# Reading a minibinder's interface with ribosomal protein uL24

Let's begin on the surface our binder covers: a patch of loops, strands and a little helix on large ribosomal subunit protein uL24, from Streptococcus equi subsp. zooepidemicus. Lysines and an arginine sit here among aromatic rings and exposed backbone.

Here is the target: MFVKKGDKVRVIAGKDKGVEAVVLKALPKVNKVIVEGVAIIKKHQKPNSENPQGAIVEKEAPIHASNVQVLDKNGVAGRVGYKFVDGKKVRYNKKSGEVLD

And here is our starting design, a helical minibinder of 94 residues: GEEEAEEKYQKALDFINEEMDEARGFPEWMEHMDEPTKETIKEMEEFLKKLKEGKEKMLEKYKDDEFKYIVAKRLYDEFIEDYEELLENAKKEQ

Here is the predicted structure of the unmutated complex.
């Protein structure tokens, strides 16, 4: 999957379009990512030691990777390409040409 | 307004992505591409042909649904472009 945990991304579709944030988790089997502060949902948390009465908590829902683009070191959002550098496959930003790894 | 249009686009994106994820397979191919061989390049060319045929079929299927059509075209065009680049790079490494 082209996006990895720790990447800084820009959301390019949906209600959070334009938000730039860090990928908290990548879910490669379903091509989805969890991005900090993006796609916030309210979830009913059952009672536990930290919230004995239960609670409505907010957390990030997974979004499809096609909803984001990876930012390079200069803050340019672009689609991710792959190329070989010294025999190693690396990611690069197709808009800026910058290597992402 | 603009918020309503963006919401329709997002719903179409979710719908089309779900349909394409089974047919696409592209992310796994990219992770498994360690070194190009003549056999690997042939498989990539055959897959690229299937992608282009799949694009034609999906665009016809959704020709009367503006948001699904636009999303399907975007996702296929981007995927085909990325795969063509990968194929070209693999041919250079051979």
């Amino acid at each position: 999957m082209f996006v990895k945990k720790g990447d800084k991304v820009r959301v390019i579709a949906g209600k959070d379009k334009g938000v730039e944030a860090v990928v908290l988790k990548a879910l490669p089997k379903v091509n989805k990512v969890i991005v900090e502060g993006v796609a916030i949902i309210k979830k009913h948390q059952k009672p536990n030691s930290e919230n004995p009465q239960g609670a409505i908590v907010e957390k990030e829902a997974p979004i499809h990777a096609s909803n984001v683009q990876v930012l390079d070191k200069n803050g340019v959002a672009g689609r991710v390409g792959y190329k070989f550098v010294d025999g190693k496959k690396v990611r690069y930003n197709k808009k800026s040409g910058e290597v992402l790894d | 307004g603009e918020e309503e249009a963006e919401e329709k686009y997002q719903k179409a994106l979710d719908f089309i992505n779900e349909e394409m994820d089974e047919a696409r397979g592209f992310p796994e191919w990219m992770e498994h591409m360690d070194e190009p061989t003549k056999e690997t390049i042939k498989e990539m060319e055959e897959f690229l042909k299937k992608l282009k045929e799949g694009k034609e079929k999906m665009l016809e299927k959704y020709k009367d649904d503006e948001f699904k059509y636009i999303v399907a075209k975007r996702l296929y065009d981007e995927f085909i472009e990325d795969y063509e680049e990968l194929l070209e790079n693999a041919k250079k490494e051979q």

We compare each variant with the working design, meaning the best one so far, and every edit is to the binder. Every gain, loss and tie, like every structure, is a computed estimate rather than a measurement.

## 1. Asn17→Asp

Asn17, on helix 1, hydrogen-bonds to target His64 and Ser66 and rests against that histidine. Judged against the starting design, Asn17→Asp confers essentially no change in predicted binding. The aspartate stays against His64 and bonds to target Asn31 instead, perhaps an even trade. We keep the asparagine.

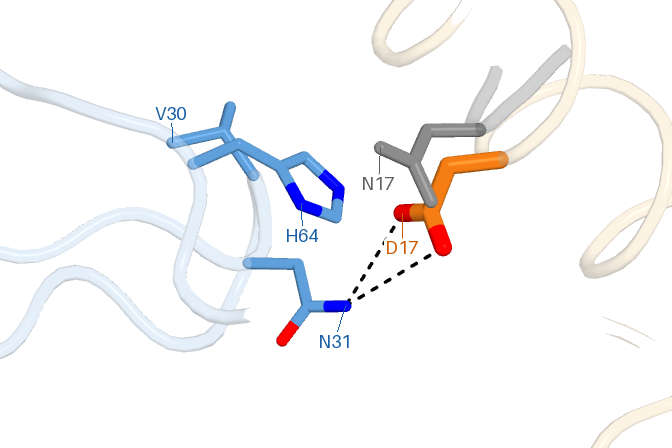
Asn17→Asp, with the old side chain in gray, the new in orange, and target Val30, Asn31 and His64 in blue. These views use one predicted model apiece and draw its polar contacts as dashes; the description keeps to bonds found in a majority of the models.

## 2. Met30→Ala

On helix 2, Met30 leans on target Tyr82 while its backbone bonds to target Lys89. In the prediction, the change seems to do next to nothing. Alanine only grazes Lys89, which suggests those contacts contribute little here. Methionine stays.

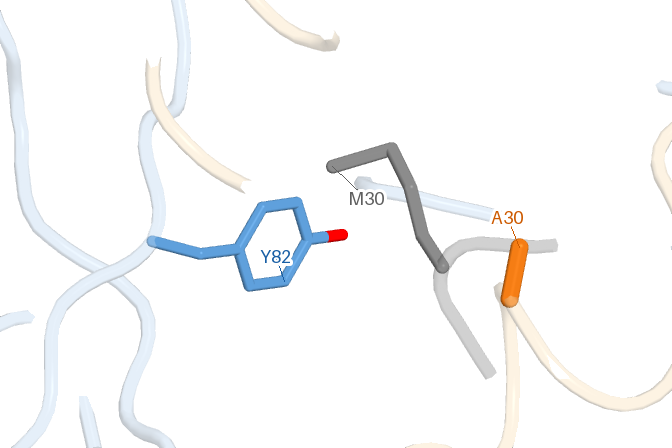
Met30→Ala beside target Tyr82.

## 3. Gln10→Phe + Asp34→Leu + Asn89→Tyr

Gln10, on helix 1, hydrogen-bonds to the target's Asn67 and Gly14 backbone. Loop residue Asp34 brushes target Phe84, and Asn89, on helix 4, bonds to the backbone of target Tyr82.

Set against the working design, this variant is far inferior in predicted binding. No reliable bound arrangement emerges. Replacing two hydrogen-bonding amides with bulky rings may be responsible, but we cannot separate the edits.

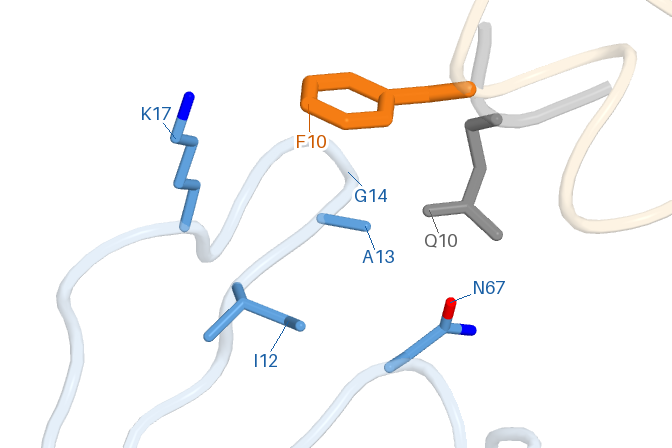
Gln10→Phe near target Ala13, Gly14 and Asn67.

## 4. Tyr9→Val + Leu75→Met + Asp82→Asn

Tyr9, on helix 1, lies against target Ala13. On helix 4, Leu75 skims target Ser66, and Asp82 forms salt bridges with target Arg79 and Lys94.

Together, these edits yield what is predicted to be a much looser binder, with no dependable placement on the target. Removing a negative charge between two basic residues is one plausible cause.

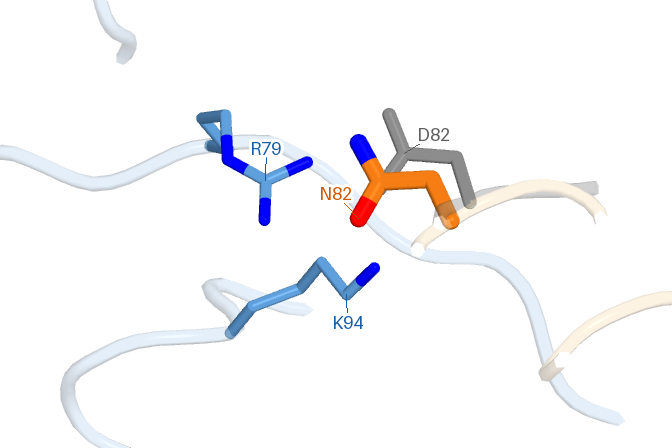
Asp82→Asn with target Arg79 and Lys94, overlaid on the earlier pose.

## 5. Gln10→Glu + Glu31→Asp + Asp82→Gly

Gln10 bonds to target Gly14 and Asn67, Glu31 on helix 2 bonds to the backbone of target Met1, and Asp82 pairs with target Arg79 and Lys94.

Compared with the working design, the trio confers greatly diminished modelled binding. Where the binder sits becomes uncertain. Glycine cannot form salt bridges and tends to loosen helices, though either companion edit could also contribute.

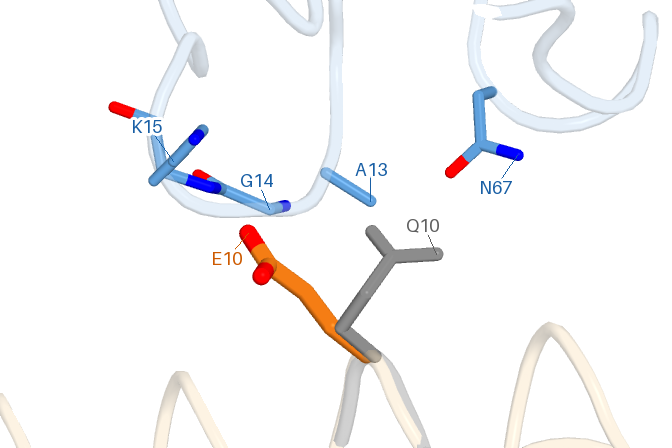
Gln10→Glu near target Gly14, Lys15 and Asn67, overlaid on the earlier pose.

## 6. Asp21→Ile

Back on helix 1, Asp21 hydrogen-bonds to target His64. The change to isoleucine seems to help predicted binding a great deal.

Ile21 settles against target Val30, and the binder shifts. Its Leu13 and Leu75 now meet target His64, and Asn17 bonds to the Val30 backbone instead of target Ser66. Binder Tyr9 leaves target Ala13, and Gln10 loses its bond to target Gly14. The new nonpolar packing probably outweighs those losses. This becomes the working design.

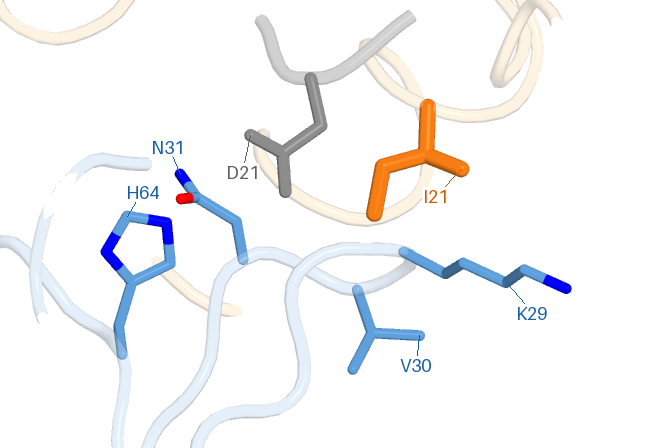
Asp21→Ile among target Lys29, Val30, Asn31 and His64.

## 7. Glu6→Gln + Asn17→Gln + Glu78→Gln

Glu6, early in helix 1, bonds to the backbone of target Gly14. Asn17 bonds to target Val30 and His64, and Glu78, on helix 4, lies along target Arg79.

Next to the working design, this variant's computed binding is far inferior. Gln17 bonds to target Asn31 and His64, but Gln6 touches Gly14 without bonding, and Gln78 scarcely reaches Arg79. Several small losses may be adding up.

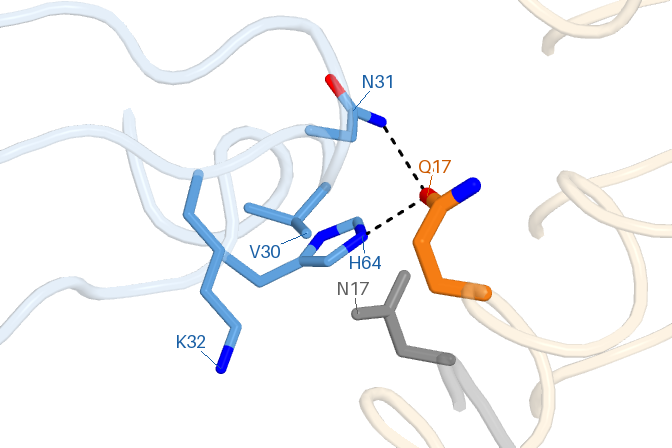
Asn17→Gln with target Val30, Asn31, Lys32 and His64.

## 8. Gln10→Glu + Asn17→Glu + Glu93→Gln

Gln10 touches target Gly14 and bonds to target Asn67, while Asn17 links target Val30 and His64. Glu93, at the end of helix 4, rests on target Phe84.

Applied together, the edits are expected to yield a far looser binder. The complex is too uncertain to read. The new helix 1 charges may suit those amide sites poorly, although no edit is isolated.

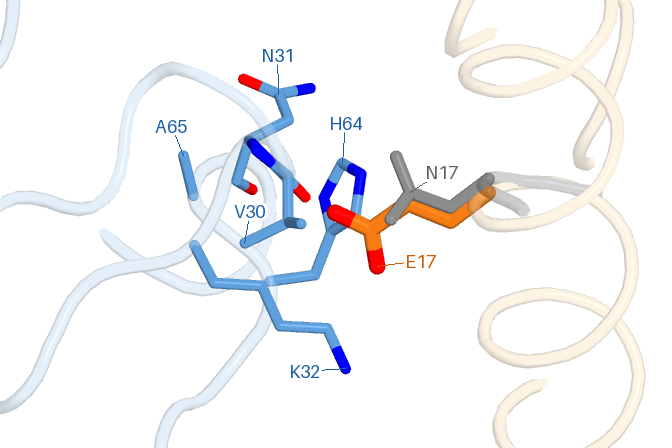
Asn17→Glu near target Val30, Asn31 and His64, overlaid on the earlier pose.

## 9. Arg24→Glu

Arg24, on helix 1, has no lasting contact with the target. Judged against the working design, reversing its charge confers about the same predicted binding. Glutamate finds no consistent partner either, which probably explains the tie despite some reshuffled contacts elsewhere. We keep arginine.

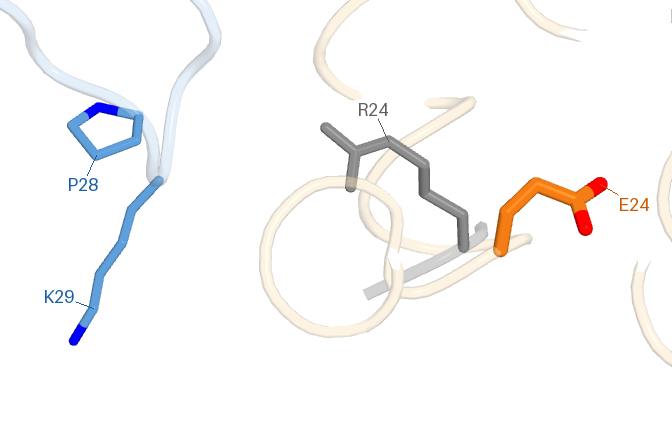
Arg24→Glu with target Pro28 and Lys29.

## 10. Glu85→Val

Glu85, on helix 4, lies against target Tyr92, hydrogen-bonds to it, and forms a salt bridge with target Lys94. The change seems to hurt badly in the prediction, leaving no trustworthy bound position. A likely reason is that valine offers neither a charge nor a hydrogen-bonding side chain.

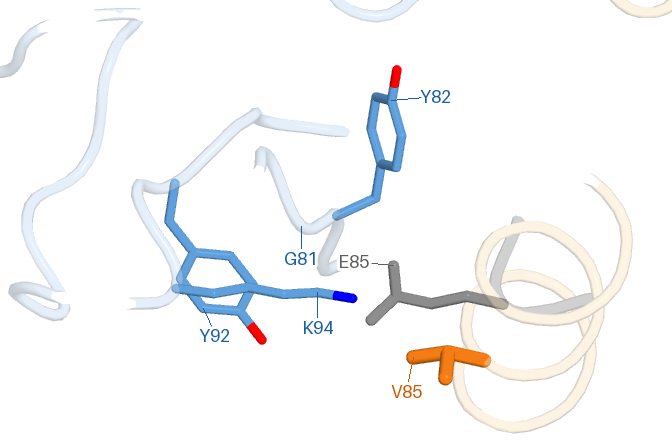
Glu85→Val beside target Tyr92 and Lys94.

## 11. Leu13→Asn + Asp34→Glu + Asn89→Trp

Leu13, on helix 1, presses on target His64, and Asp34 just reaches target Lys89. Asn89 bonds to the target's Tyr82 backbone and touches its Phe84.

When we set this variant against the working design, its modelled binding is much inferior. Its contacts cannot be assigned with confidence. Lost packing at position 13 and crowding at 89 are both candidates.

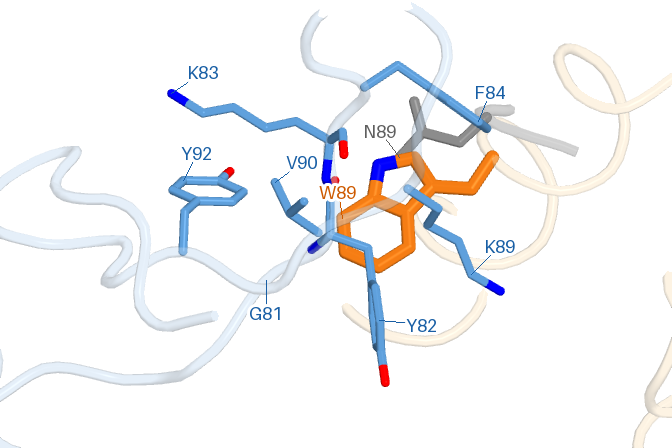
Asn89→Trp near target Tyr82, Lys83 and Phe84, overlaid on the earlier pose.

## 12. Glu6→Leu

Glu6 sits against target Gly14 and hydrogen-bonds to its backbone. Leucine here yields a binder predicted to be much looser.

Leu6 hardly meets Gly14. Binder Gln10 also slips off that glycine, and binder Phe26 leaves target Pro28 and Lys29. Glutamine at position 6 lost the same hydrogen bond, so that bond may anchor this end of the helix.

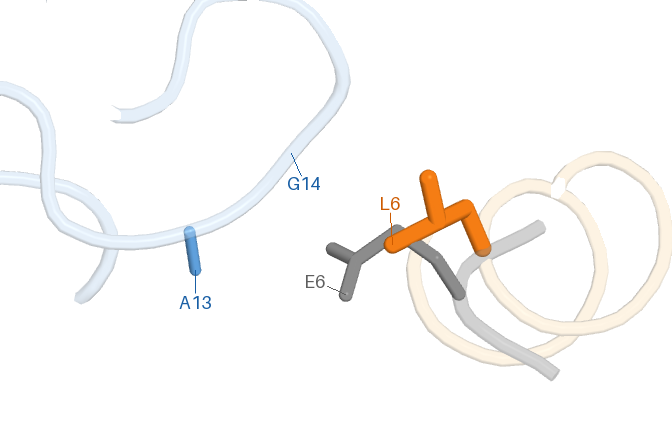
Glu6→Leu beside target Ala13 and Gly14.

## 13. Asp82→Tyr

Asp82 bridges target Arg79 and Lys94 and also touches target Phe2. Relative to the working design, tyrosine confers sharply diminished computed binding, and no convincing complex forms. Like asparagine and glycine earlier, it removes the charge. This time the edit stands alone, strengthening the case for a small acid here.

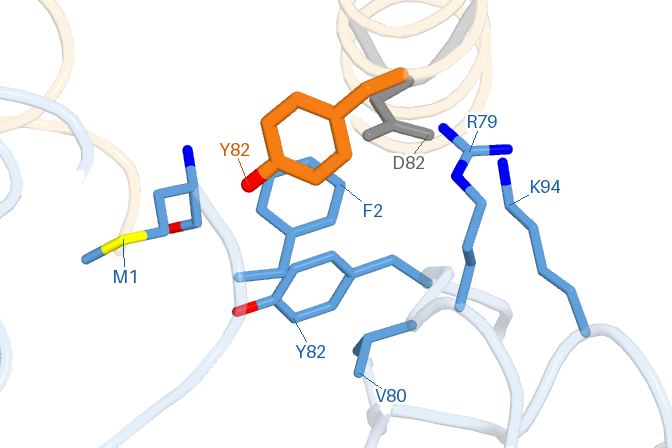
Asp82→Tyr among target Phe2, Arg79 and Lys94, overlaid on the earlier pose.

## 14. Glu85→His

We return to Glu85, the partner of target Tyr92 and Lys94. Histidine seems to hurt predicted binding severely, and the binder's placement is unresolved. Histidine can hydrogen-bond, so the missing negative charge may be the weakness it shares with valine.

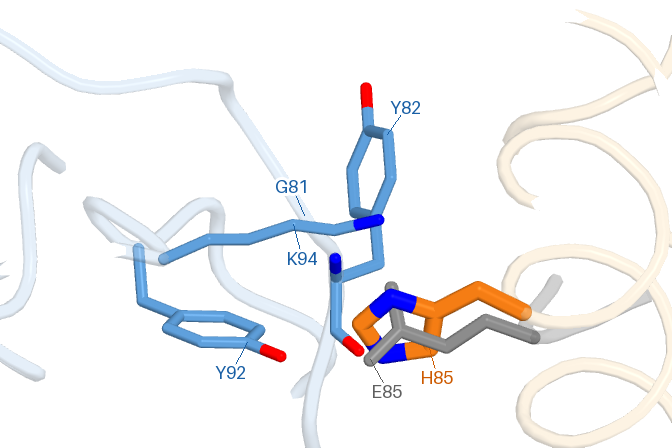
Glu85→His with target Tyr92 and Lys94, overlaid on the earlier pose.

## 15. Leu13→Phe

Leu13 supplies a nonpolar surface for target His64. Set against the working design, the phenylalanine variant comes out far inferior in predicted binding. We have no reliable structure to inspect, but since both residues are hydrophobic, size or shape is the likely problem.

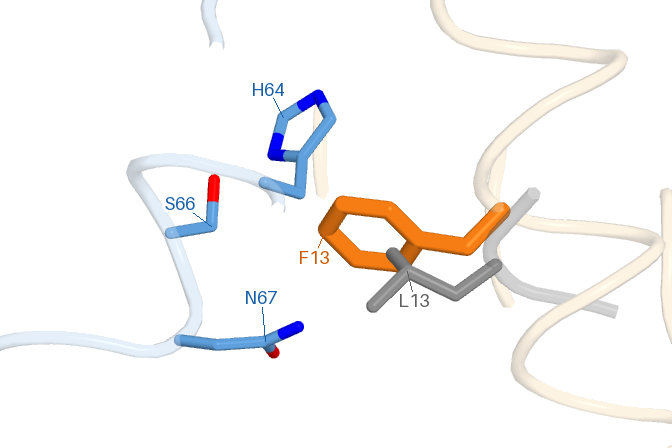
Leu13→Phe near target His64, Ser66 and Asn67.

## 16. Ala5→Leu + Leu86→Tyr + Lys92→Glu

Leu86, on helix 4, nestles against target Tyr82. Neither Ala5 on helix 1 nor Lys92 on helix 4 consistently meets the target. These edits yield a far looser binder in the model.

Tyr86 still touches Tyr82 and adds a hydrogen bond to target Lys89, while the other two remain unengaged. But the binder shifts, and its Leu75, Glu78 and Asp82 lose their packing against target His64, Arg79 and Phe2, respectively. That may cost more than the new bond repays.

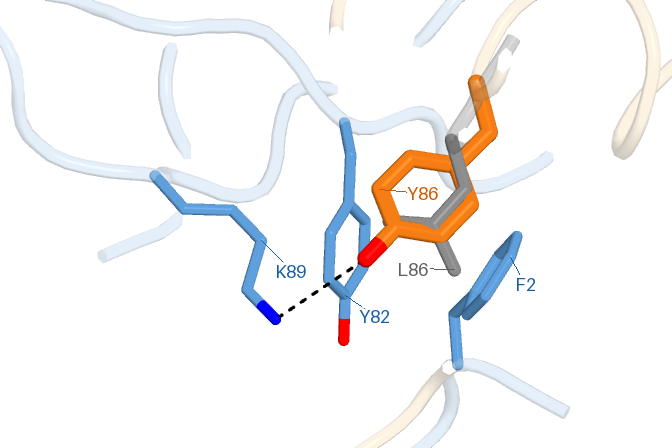
Leu86→Tyr with target Phe2, Tyr82 and Lys89.

## 17. Leu86→Asn

Now Leu86, the neighbor of target Tyr82, changes alone. Judged against the working design, asparagine confers much weaker predicted binding, with no well-defined docking. A small polar amide is presumably a poor substitute for leucine against an aromatic ring.

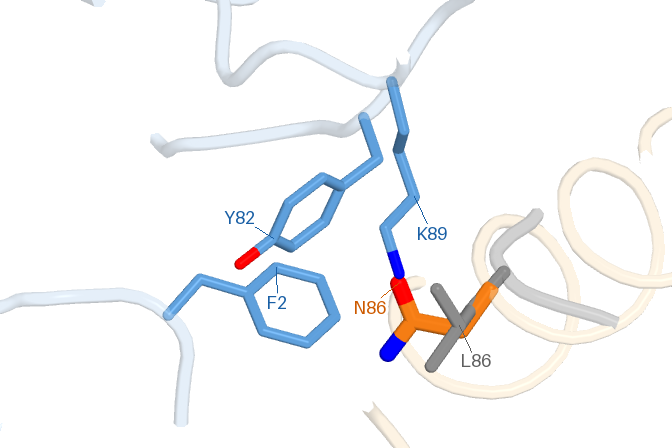
Leu86→Asn near target Phe2, Tyr82 and Lys89, overlaid on the earlier pose.

## 18. Phe79→Glu + Glu85→Asp + Glu93→Ala

All three sit on helix 4. Phe79 has no regular target partner, Glu85 engages target Tyr92 and Lys94, and Glu93 touches target Phe84. The combination seems to help predicted binding greatly.

Glu79 brushes target Arg79. Asp85 keeps the Tyr92 hydrogen bond and lies against Lys94, though without the salt bridge, and Ala93 still meets Phe84. Elsewhere, binder Met30 gains packing against target Phe2 and Tyr82. The rearranged acids may suit this basic patch better, but no single edit can take the credit. We carry all three forward.

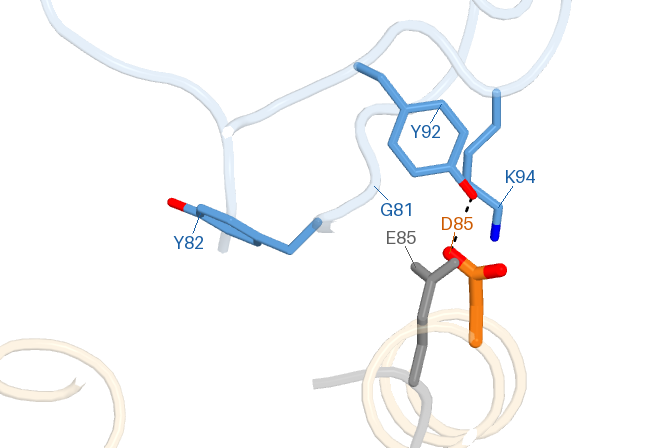
Glu85→Asp with target Gly81, Tyr82, Tyr92 and Lys94.

## What this target asks of a binder

The best design of the series carries Asp21→Ile + Phe79→Glu + Glu85→Asp + Glu93→Ala. It ranks far above the start in predicted binding, and its interface is modelled with confidence.

Here is its sequence: GEEEAEEKYQKALDFINEEMIEARGFPEWMEHMDEPTKETIKEMEEFLKKLKEGKEKMLEKYKDDEFKYIVAKRLYDEEIEDYEDLLENAKKAQ

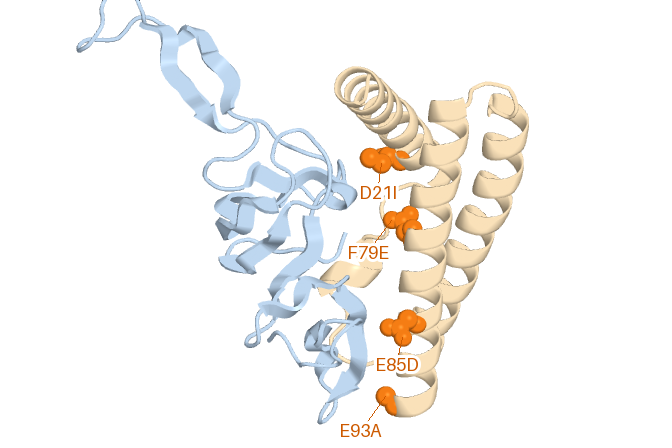
The whole final complex, with the target in pale blue, the binder in pale orange, and side chains that differ from the start as orange spheres.

So what should we take away? Along binder helix 1, the predictions favor nonpolar side chains of moderate size: isoleucine at 21 against target Val30, and leucine at 13 against target His64. They also favor Glu6 bonding to the backbone of target Gly14. Binder Gln10 and Asn17 add hydrogen bonds, though their individual importance is less clear, and aspartate at 17 is tolerated in the starting design.

Along helix 4, they favor acids facing the target's Arg79, Tyr92 and Lys94: aspartate at binder position 82, and aspartate or glutamate at 85. Next come leucine at 86 and alanine at 93, both finally resting on target Phe84, with Asn89 bonding to the target's Tyr82 backbone. Our evidence for binder positions 79, 89 and 93 comes only from combined edits.

The predictions argue against removing the acids at 82 and 85, making position 6 nonpolar, putting a ring at 13, or placing a small polar residue at 86. They favor a binder that meets this target's basic patch with negative charge, its exposed backbone with hydrogen bonds, and its valine and rings with nonpolar side chains that fit.